The starting design is a 90-residue helical minibinder that rests against a YCII-related domain-containing protein from Xylariales.

Target: MAFRFRTVRRVLQPVSARAQPDTIRFTRNLAAKTQMASITTPPPGKFEWLVVVPDKPGTQQKRLEVRPLHFEGLKPLIESQQLKTGGAVLNDKPDSDDPSKFDWYGSTLVLVAESKEEVKALLQNDIYTKSGVWDVDNALILAAKYAFRYP

Starting binder: MAKKRKLNKKEKKLVMRLIKLAGALGLPLQDILDLLIKVLEDAGVSEDEIIKVLNVAKDYHKNNAGKLTPEEKAEIIKESKEAMKDELKI

Predicted complex (target, then binder):
């Protein structure tokens, strides 16, 4: 008596259309989300770099005063897609959206570049560094491979 | 540059605001010229128009940098903060 208890692989035969449609839908949805954020396609020879750059002590007022110049200097990098994301890094969650009331640690950026040295040069050429806000010597600069990004 | 263009009215106001702010903050002239060149080249502004802007920045800096009263500096900084207000979210 050879009743293999099997085996019942009956169940899970290669699923033709249904698994494929679900797999295709999942792949399509993932691709659509990836297209909204260019996570996986740096140009040849380039990589994405995570930056966390601290402010020098006592520079919060200077940061706010220089910020209009800093923001204008970022626009070319944003438009060329060299700057993928960026923003404030705060020591704690703020009680308001008013930047003058933030407890600033510094800034974060994700930059597309060939090397850490290119990233450091971009930071050193920023008006925040030239005006004495950013402490680039203590910046965290790491190669990053992001798995996802959503709006 | 394949597309030569001039600044529009809004862009001219922005550029003058940046020049005034840099002067009020006492930033080195070369740093402001470098910033303006980068911004204007990215915007596709013609070389002739860029040169005109740089000359305006040089003249403003010569006449005003280090010569503004604290009250004049504060007003320029306040105006720049107000103009930047909608962009602080970025």
């Amino acid at each position: 008596m050879a009743f293999r208890f099997r085996t019942v692989r009956r169940v899970l035969q290669p699923v033709s259309a249904r698994a494929q449609p679900d797999t295709i839908r999942f792949t399509r949805n993932l691709a659509a989300k990836t297209q909204m954020a260019s996570i996986t396609t740096p140009p040849p020879g380039k990589f994405e770099w995570l930056v966390v750059v601290p402010d020098k002590p006592g520079t919060q007022q200077k940061r706010l005063e220089v910020r209009p110049l800093h923001f204008e200097g970022l626009k070319p990098l944003i438009e060329s897609q060299q700057l993928k994301t960026g923003g404030a890094v705060l020591n704690d969650k703020p009680d308001s959206d008013d930047p003058s009331k933030f407890d600033w640690y510094g800034s974060t950026l994700v930059l597309v570049a060939e090397s850490k040295e290119e990233v450091k040069a971009l930071l050193q050429n920023d008006i925040y560094t030239k005006s004495g806000v950013w402490d680039v010597d203590n910046a965290l600069i790491l190669a990053a491979k992001y798995a996802f990004r959503y709006p | 540059m394949a597309k030569k263009r001039k600044l529009n009215k809004k862009e001219k106001k922005l550029v003058m605001r940046l020049i005034k702010l840099a002067g009020a903050l006492g930033l080195p002239l070369q740093d402001i010229l470098d910033l303006l060149i980068k911004v204007l080249e990215d915007a596709g502004v013609s070389e002739d128009e860029i040169i005109k802007v740089l000359n305006v920045a040089k003249d403003y800096h010569k006449n005003n940098a280090g010569k503004l009263t604290p009250e004049e500096k504060a007003e320029i900084i306040k105006e720049s903060k107000e103009a930047m207000k909608d962009e602080l979210k970025i």

The binder's first, second and fourth helices gather around the target's helical stretch from E65 to E79, with several binder leucines meeting target L69. All structures and binding effects described here are computed predictions, not laboratory measurements. Each design is compared with the template, meaning the best design so far.

Binder L18 touches target L69 and E72, while binder M84 lies against target R67, P68 and F71. Would L to Q at position 18, with M to T at position 84, be a step backward? Yes, predicted binding worsens sharply. No reliable binding arrangement emerges, and the template stays. Polar glutamine plausibly suits the greasy surface of target L69 poorly, though the mutations are not tested separately.

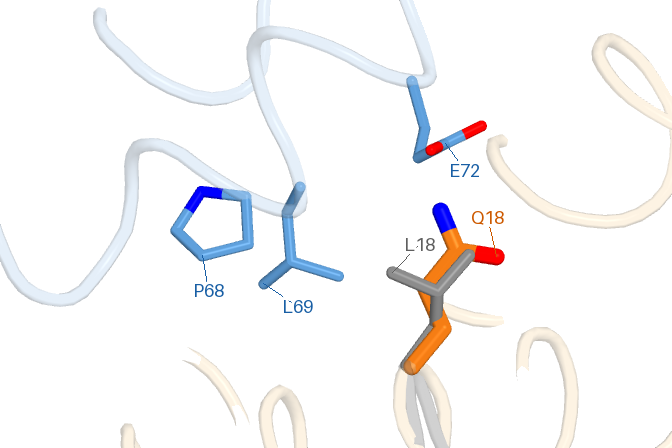
L to Q at position 18, overlaid on the earlier pose, with the old side chain gray, the new one orange and target P68, L69 and E72 blue. Each close-up shows one of several predicted models, with close polar atoms joined by dashes; the text counts only contacts that most of the models share.

Binder L14 touches target E72, and binder L88 has no steady partner. Is L to K at position 14, with L to P at position 88, harmful or helpful? Very helpful, the prediction suggests, and this becomes the template. The lysine forms a salt bridge with target E72, and the proline meets target F71. A polar partner for the acid and a stiffer tail could both contribute.

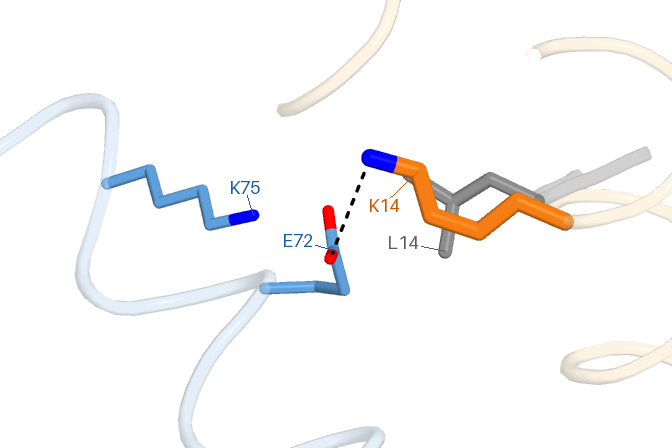
L to K at position 14, with target E72 and K75.

Binder L25 rests on target E65 and V66, and binder K89 on target P99. If the template acquires L to R at position 25 and K to L at position 89, which way does binding move? Steeply downward, by prediction, so neither is kept. Yet the arginine pairs with target E65, and the leucine adds target R67, F102 and W104. These contacts don't explain the loss, although partly burying arginine's charge may be costly.

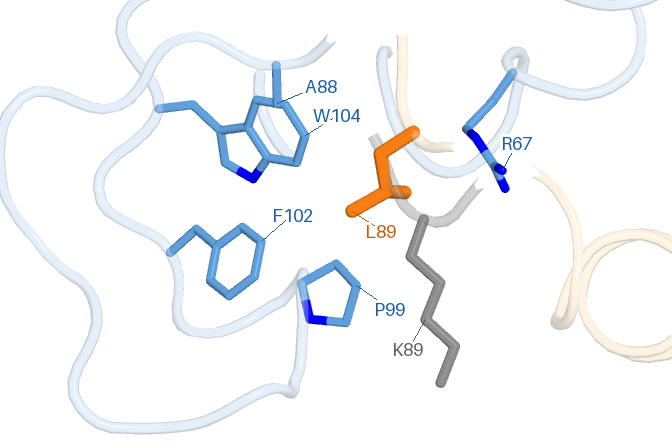
K to L at position 89, with the old binder overlaid on the new pose beside target R67, P99, F102 and W104.

Binder D42 touches target P76 and sits near the similarly charged E79. What is the expected outcome of D to G at position 42? Probably improved binding, and the mutation joins the template. Glycine hardly reaches either target residue, so the benefit likely comes from removing repulsion between acids.

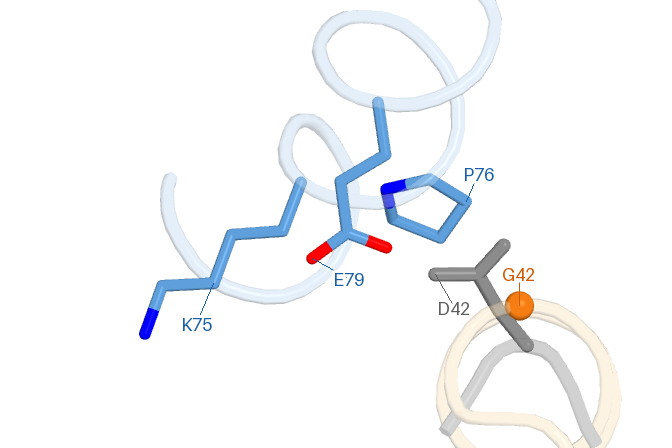
D to G at position 42, with target K75, P76 and E79.

Binder A22 and L35 both touch target L69, and binder D34 forms a salt bridge with target K130. How do A to I at position 22, D to W at position 34 and L to F at position 35 alter recognition of the target? Predicted recognition worsens greatly, and the template stands. All the new side chains make contact, but the salt bridge disappears and the binder shifts. Added bulk around target L69 may be forcing it out of place.

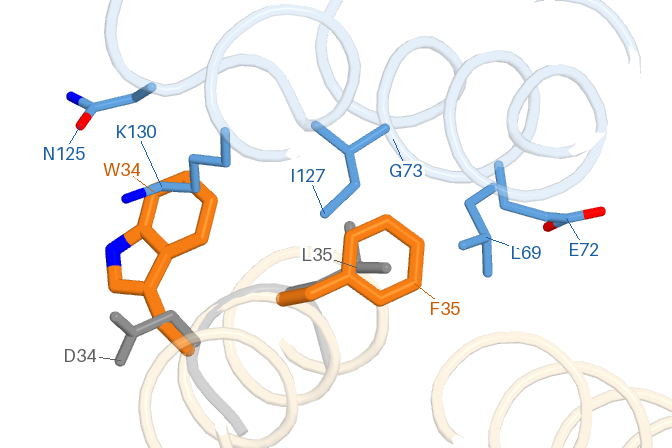
L to F at position 35 and D to W at position 34, with the old binder overlaid on the new pose beside target L69, N125, I127 and K130.

Binder K38 only grazes target P76 and N125, while binder M84 touches target P68 and F71. Would K to W at position 38, with M to S at position 84, be a step backward? No, a predicted step forward, and both enter the template. The tryptophan covers target G73, P76 and L77 and hydrogen-bonds to the G73 backbone. The serine keeps target P68, and the binder's tail gains polar contacts with target D97 and R63. Either the new packing or a resettled tail could be responsible.

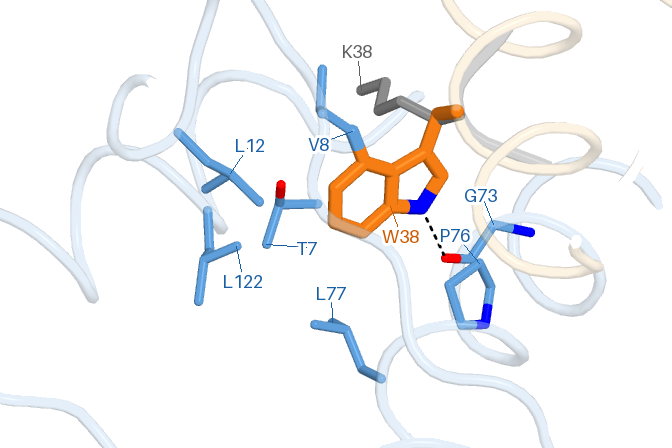
K to W at position 38, with the old binder overlaid on the new pose beside target G73, P76 and L77.

Binder K3 sits in a loop without lasting target contact. Is K to N at position 3 harmful or helpful? Neither, according to the prediction, so the template is unchanged. Asparagine finds no partner either, as might be expected outside the interface.

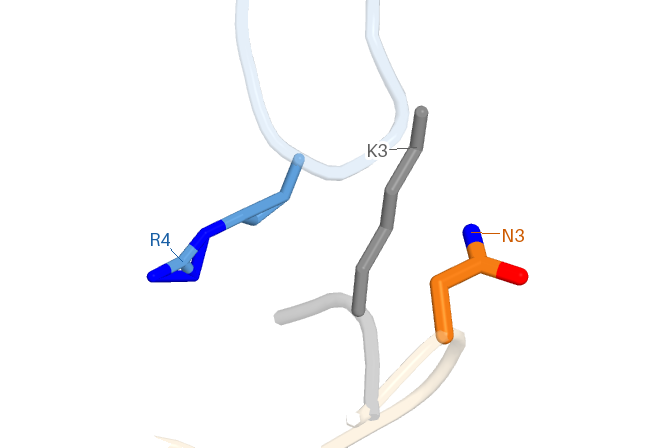
K to N at position 3, with target R4.

Binder E41 has no steady partner, binder S84 touches target P68, and binder K89 bonds with target D97 and touches P99. Given E to R at position 41, S to T at position 84 and K to Y at position 89, where is binding expected to move? Upward, most likely, making this the template. The tyrosine lies against target L64, R67, P99 and W104, and its backbone hydrogen-bonds to that of target A88. The backbones of binder T84 and E87 engage target R67, while binder R41 stays uninvolved. A better seated tail seems likely, though no single mutation can take the credit.

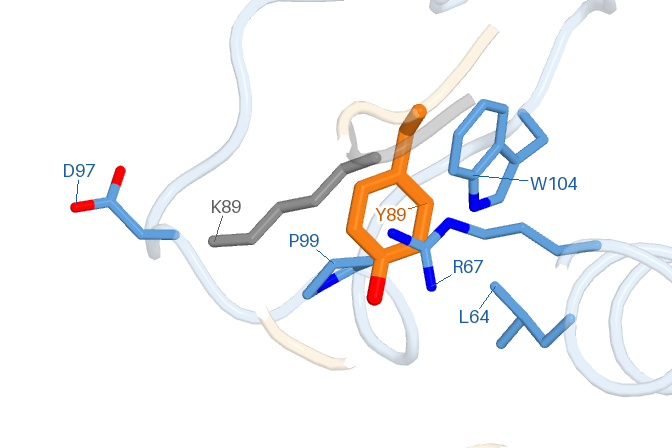
K to Y at position 89, with target L64, R67, D97, P99 and W104.

Binder L18 touches target L69 and E72, and binder W38 covers target G73, P76 and L77. What is the expected outcome of L to M at position 18 with W to K at position 38? Probably unchanged binding, and neither is kept. Methionine preserves the leucine's contacts, but lysine loses most of the tryptophan's. The large ring may matter less than its contacts imply.

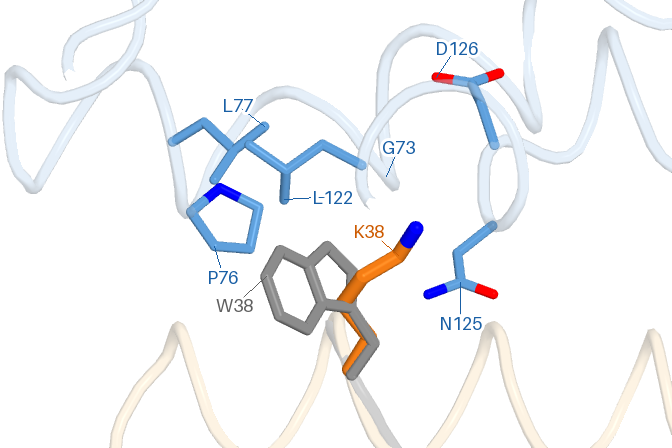
W to K at position 38, with target G73, P76, L77 and N125.

Binder K14 pairs with target E72, and binder D31 touches target K130. How do K to R at position 14 and D to H at position 31 alter recognition? Modelled recognition is essentially unchanged, so the template stays. Arginine keeps the salt bridge, apparently standing in for lysine, while histidine adds contact with target I127 without evident benefit.

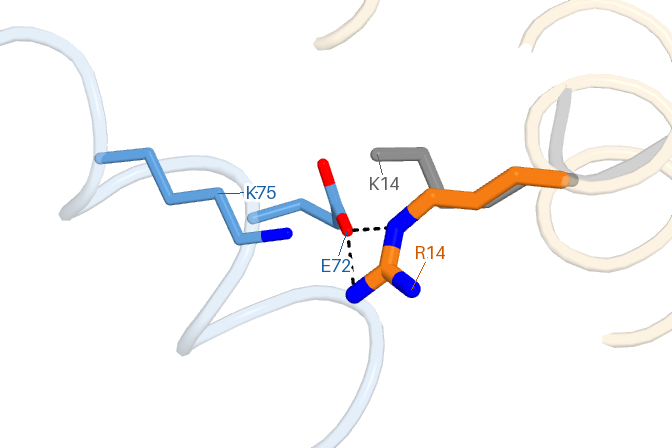
K to R at position 14, with target E72 and K75.

Binder I77 touches target E65, and binder K85 just brushes target R67. Would I to F at position 77, with K to Q at position 85, be a step backward? No, the prediction is more like standing still, and the template holds. Phenylalanine makes no steady contact and glutamine remains marginal, suggesting that neither position contributes much.

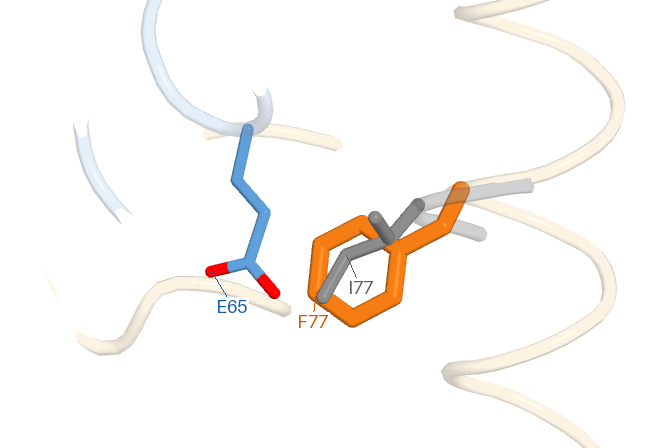
I to F at position 77, with target E65.

Binder L18 meets target L69 and E72, binder W38 covers target G73, P76 and L77, and binder S80 skims target P68. Is combining L to M at position 18, W to A at position 38 and S to A at position 80 harmful or helpful? Neither, as modelled, and none is kept. Positions 18 and 80 behave as before, while binder A38 scarcely reaches target P76. Again the tryptophan looks dispensable in this template.

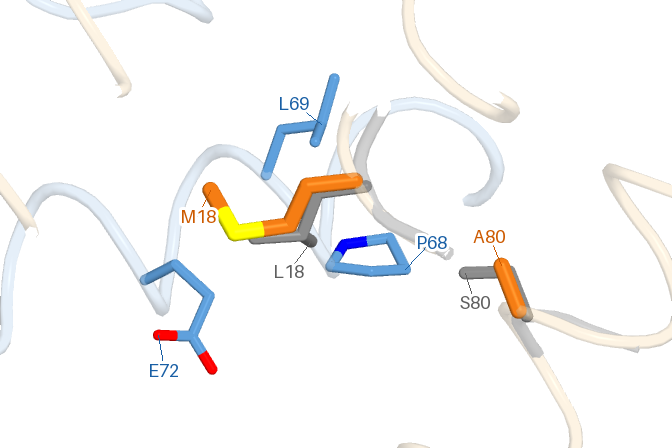
L to M at position 18 and S to A at position 80, with target P68, L69 and E72.

Binder T84 engages target R67 and P68, while binder Y89 lies against target L64, R67, P99 and W104. With T to S at position 84 and Y to Q at position 89, where would binding move? Probably nowhere: the prediction stays flat and the template remains. Serine keeps the threonine's partners. Glutamine gives up target L64 and R67 but retains P99, W104 and the backbone bond to target A88, which may matter more than an aromatic ring.

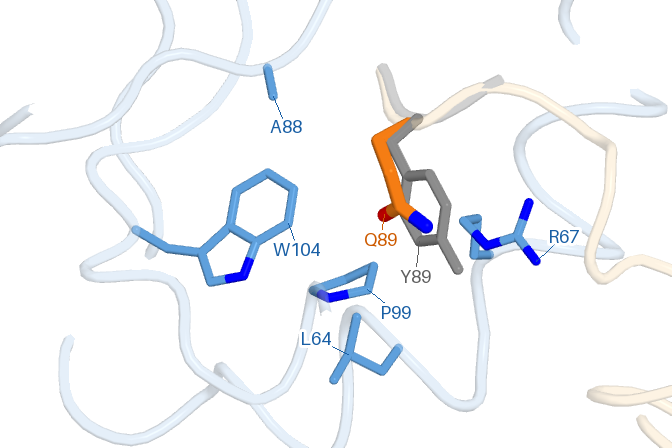
Y to Q at position 89, with target L64, R67, A88, P99 and W104.

What is the expected outcome of L to M at position 18 alone, where leucine touches target L69 and E72? Probably unchanged binding, so leucine stays. Methionine reaches the same residues, presumably because it is similarly sized and also hydrophobic.

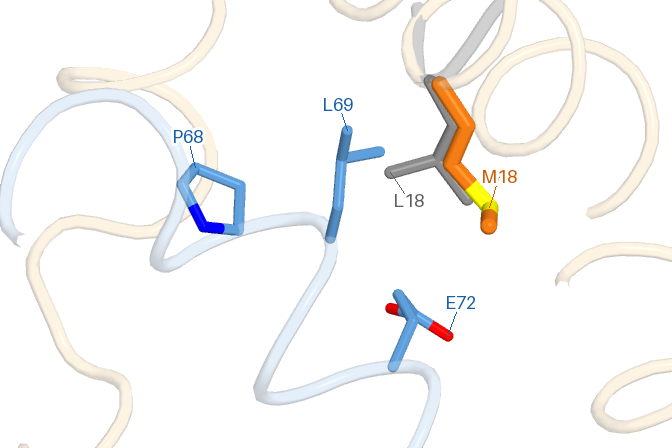
L to M at position 18, with target P68, L69 and E72.

Binder K81, on the fourth helix, has no consistent partner. How does K to N at position 81 alter recognition? Predicted recognition stays level, and the template keeps lysine. Asparagine only grazes target L64, probably too lightly to matter.

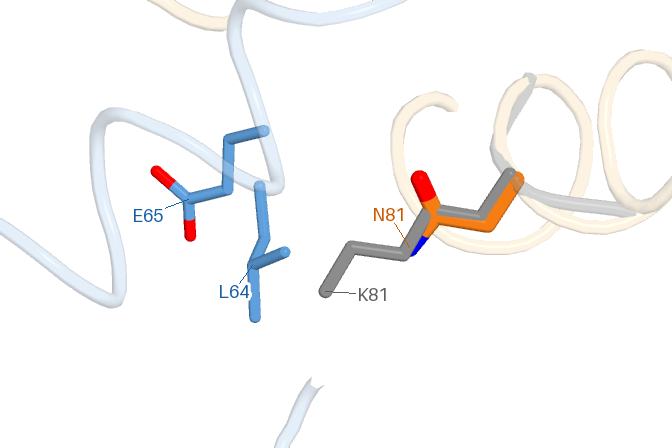
K to N at position 81, with target L64 and E65.

Binder K14 pairs with target E72 near the positive target K75, and binder I77 touches target E65. Would K to H at position 14, with I to R at position 77, be a step backward? No, computed binding holds steady, and neither is adopted. Histidine hydrogen-bonds to target E72, and arginine rests on target E65. A hydrogen bond, with less repulsion from target K75, may serve as well as the salt bridge.

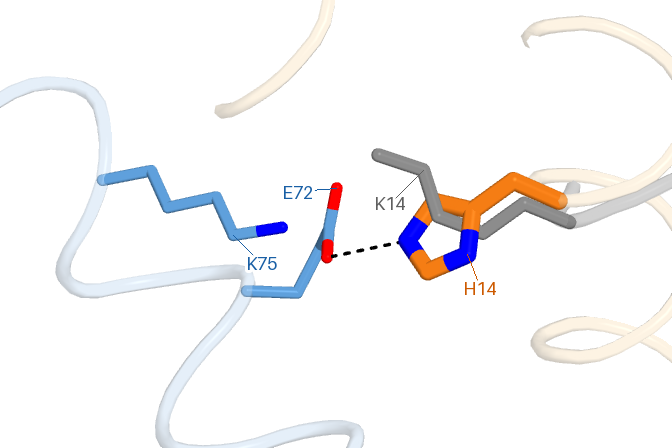
K to H at position 14, with target E72 and K75.

Binder K85 makes only glancing contact with target R67. Is K to R at position 85 harmful or helpful? Neither, by prediction, and the template is retained. Arginine carries the same charge and stays just as peripheral, which probably explains the result.

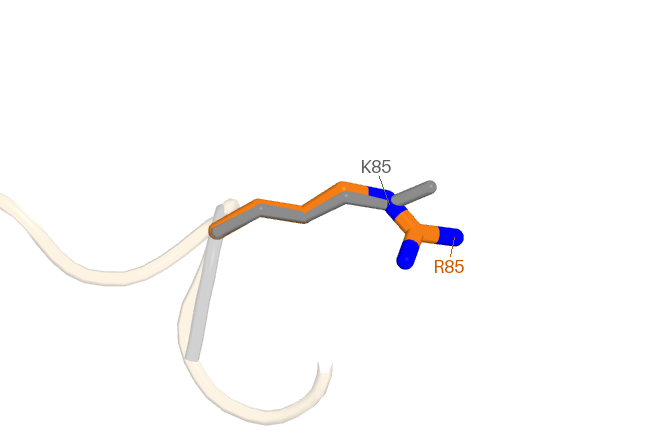
K to R at position 85, with no target residue close enough to draw.

Binder A22 touches target L69. Binder E87 and P88 both lie on target F71 and bond through their backbones to target R67, and the glutamate also pairs with target K75. If the template acquires A to M at position 22, E to M at position 87 and P to Y at position 88, which way does binding move? Downward, the prediction says, so none is kept. Binder M22 still meets target L69, but binder M87 loses the bonds to target R67 and K75, and the tyrosine leaves target F71 for P99 and F102. A disturbed tail or crowding at position 22 could explain the decline.

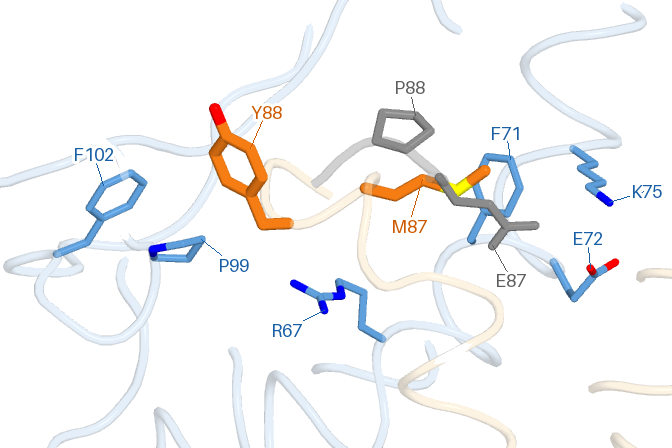
E to M at position 87 and P to Y at position 88, with target R67, F71, K75, P99 and F102.

The best design overall is therefore the template carrying K14, W38, R41, G42, T84, P88 and Y89. It is predicted to bind far better than the starting design, with a confidently modelled interface.

Final binder: MAKKRKLNKKEKKKVMRLIKLAGALGLPLQDILDLLIWVLRGAGVSEDEIIKVLNVAKDYHKNNAGKLTPEEKAEIIKESKEATKDEPYI

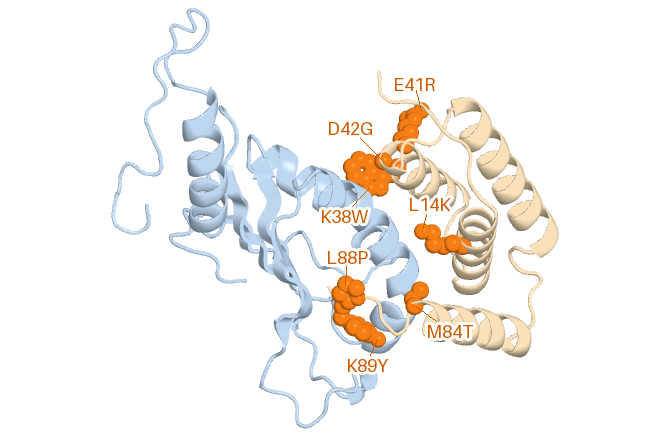
The final complex, with the target pale blue, the binder pale orange and side chains that differ from the start as orange spheres.

For this target, the predictions favor a hydrophobic face built from binder positions 18, 21, 22, 25 and 35, set against target V66, P68 and L69. Leucine or methionine suits position 18, and the best design keeps a small alanine at 22 and leucines at the rest. Around that face, they favor a positive or hydrogen-bonding side chain at binder position 14, opposite target E72, and no negative charge at position 42, near target E79. Tryptophan fits at binder position 38 but appears optional, and positions 3, 77, 81 and 85 tolerate the substitutions tried.

They also favor a tail whose backbone engages target R67 and A88, with serine or threonine at binder position 84, glutamate at 87, proline at 88, and tyrosine or glutamine at 89. The changes to avoid are inferred from combined mutations: polar or charged residues at binder positions 18 and 25, extra bulk at 22 and 35, loss of the salt bridge between binder D34 and target K130, and replacements at 87 and 88 that loosen the tail's hold on target R67 and F71.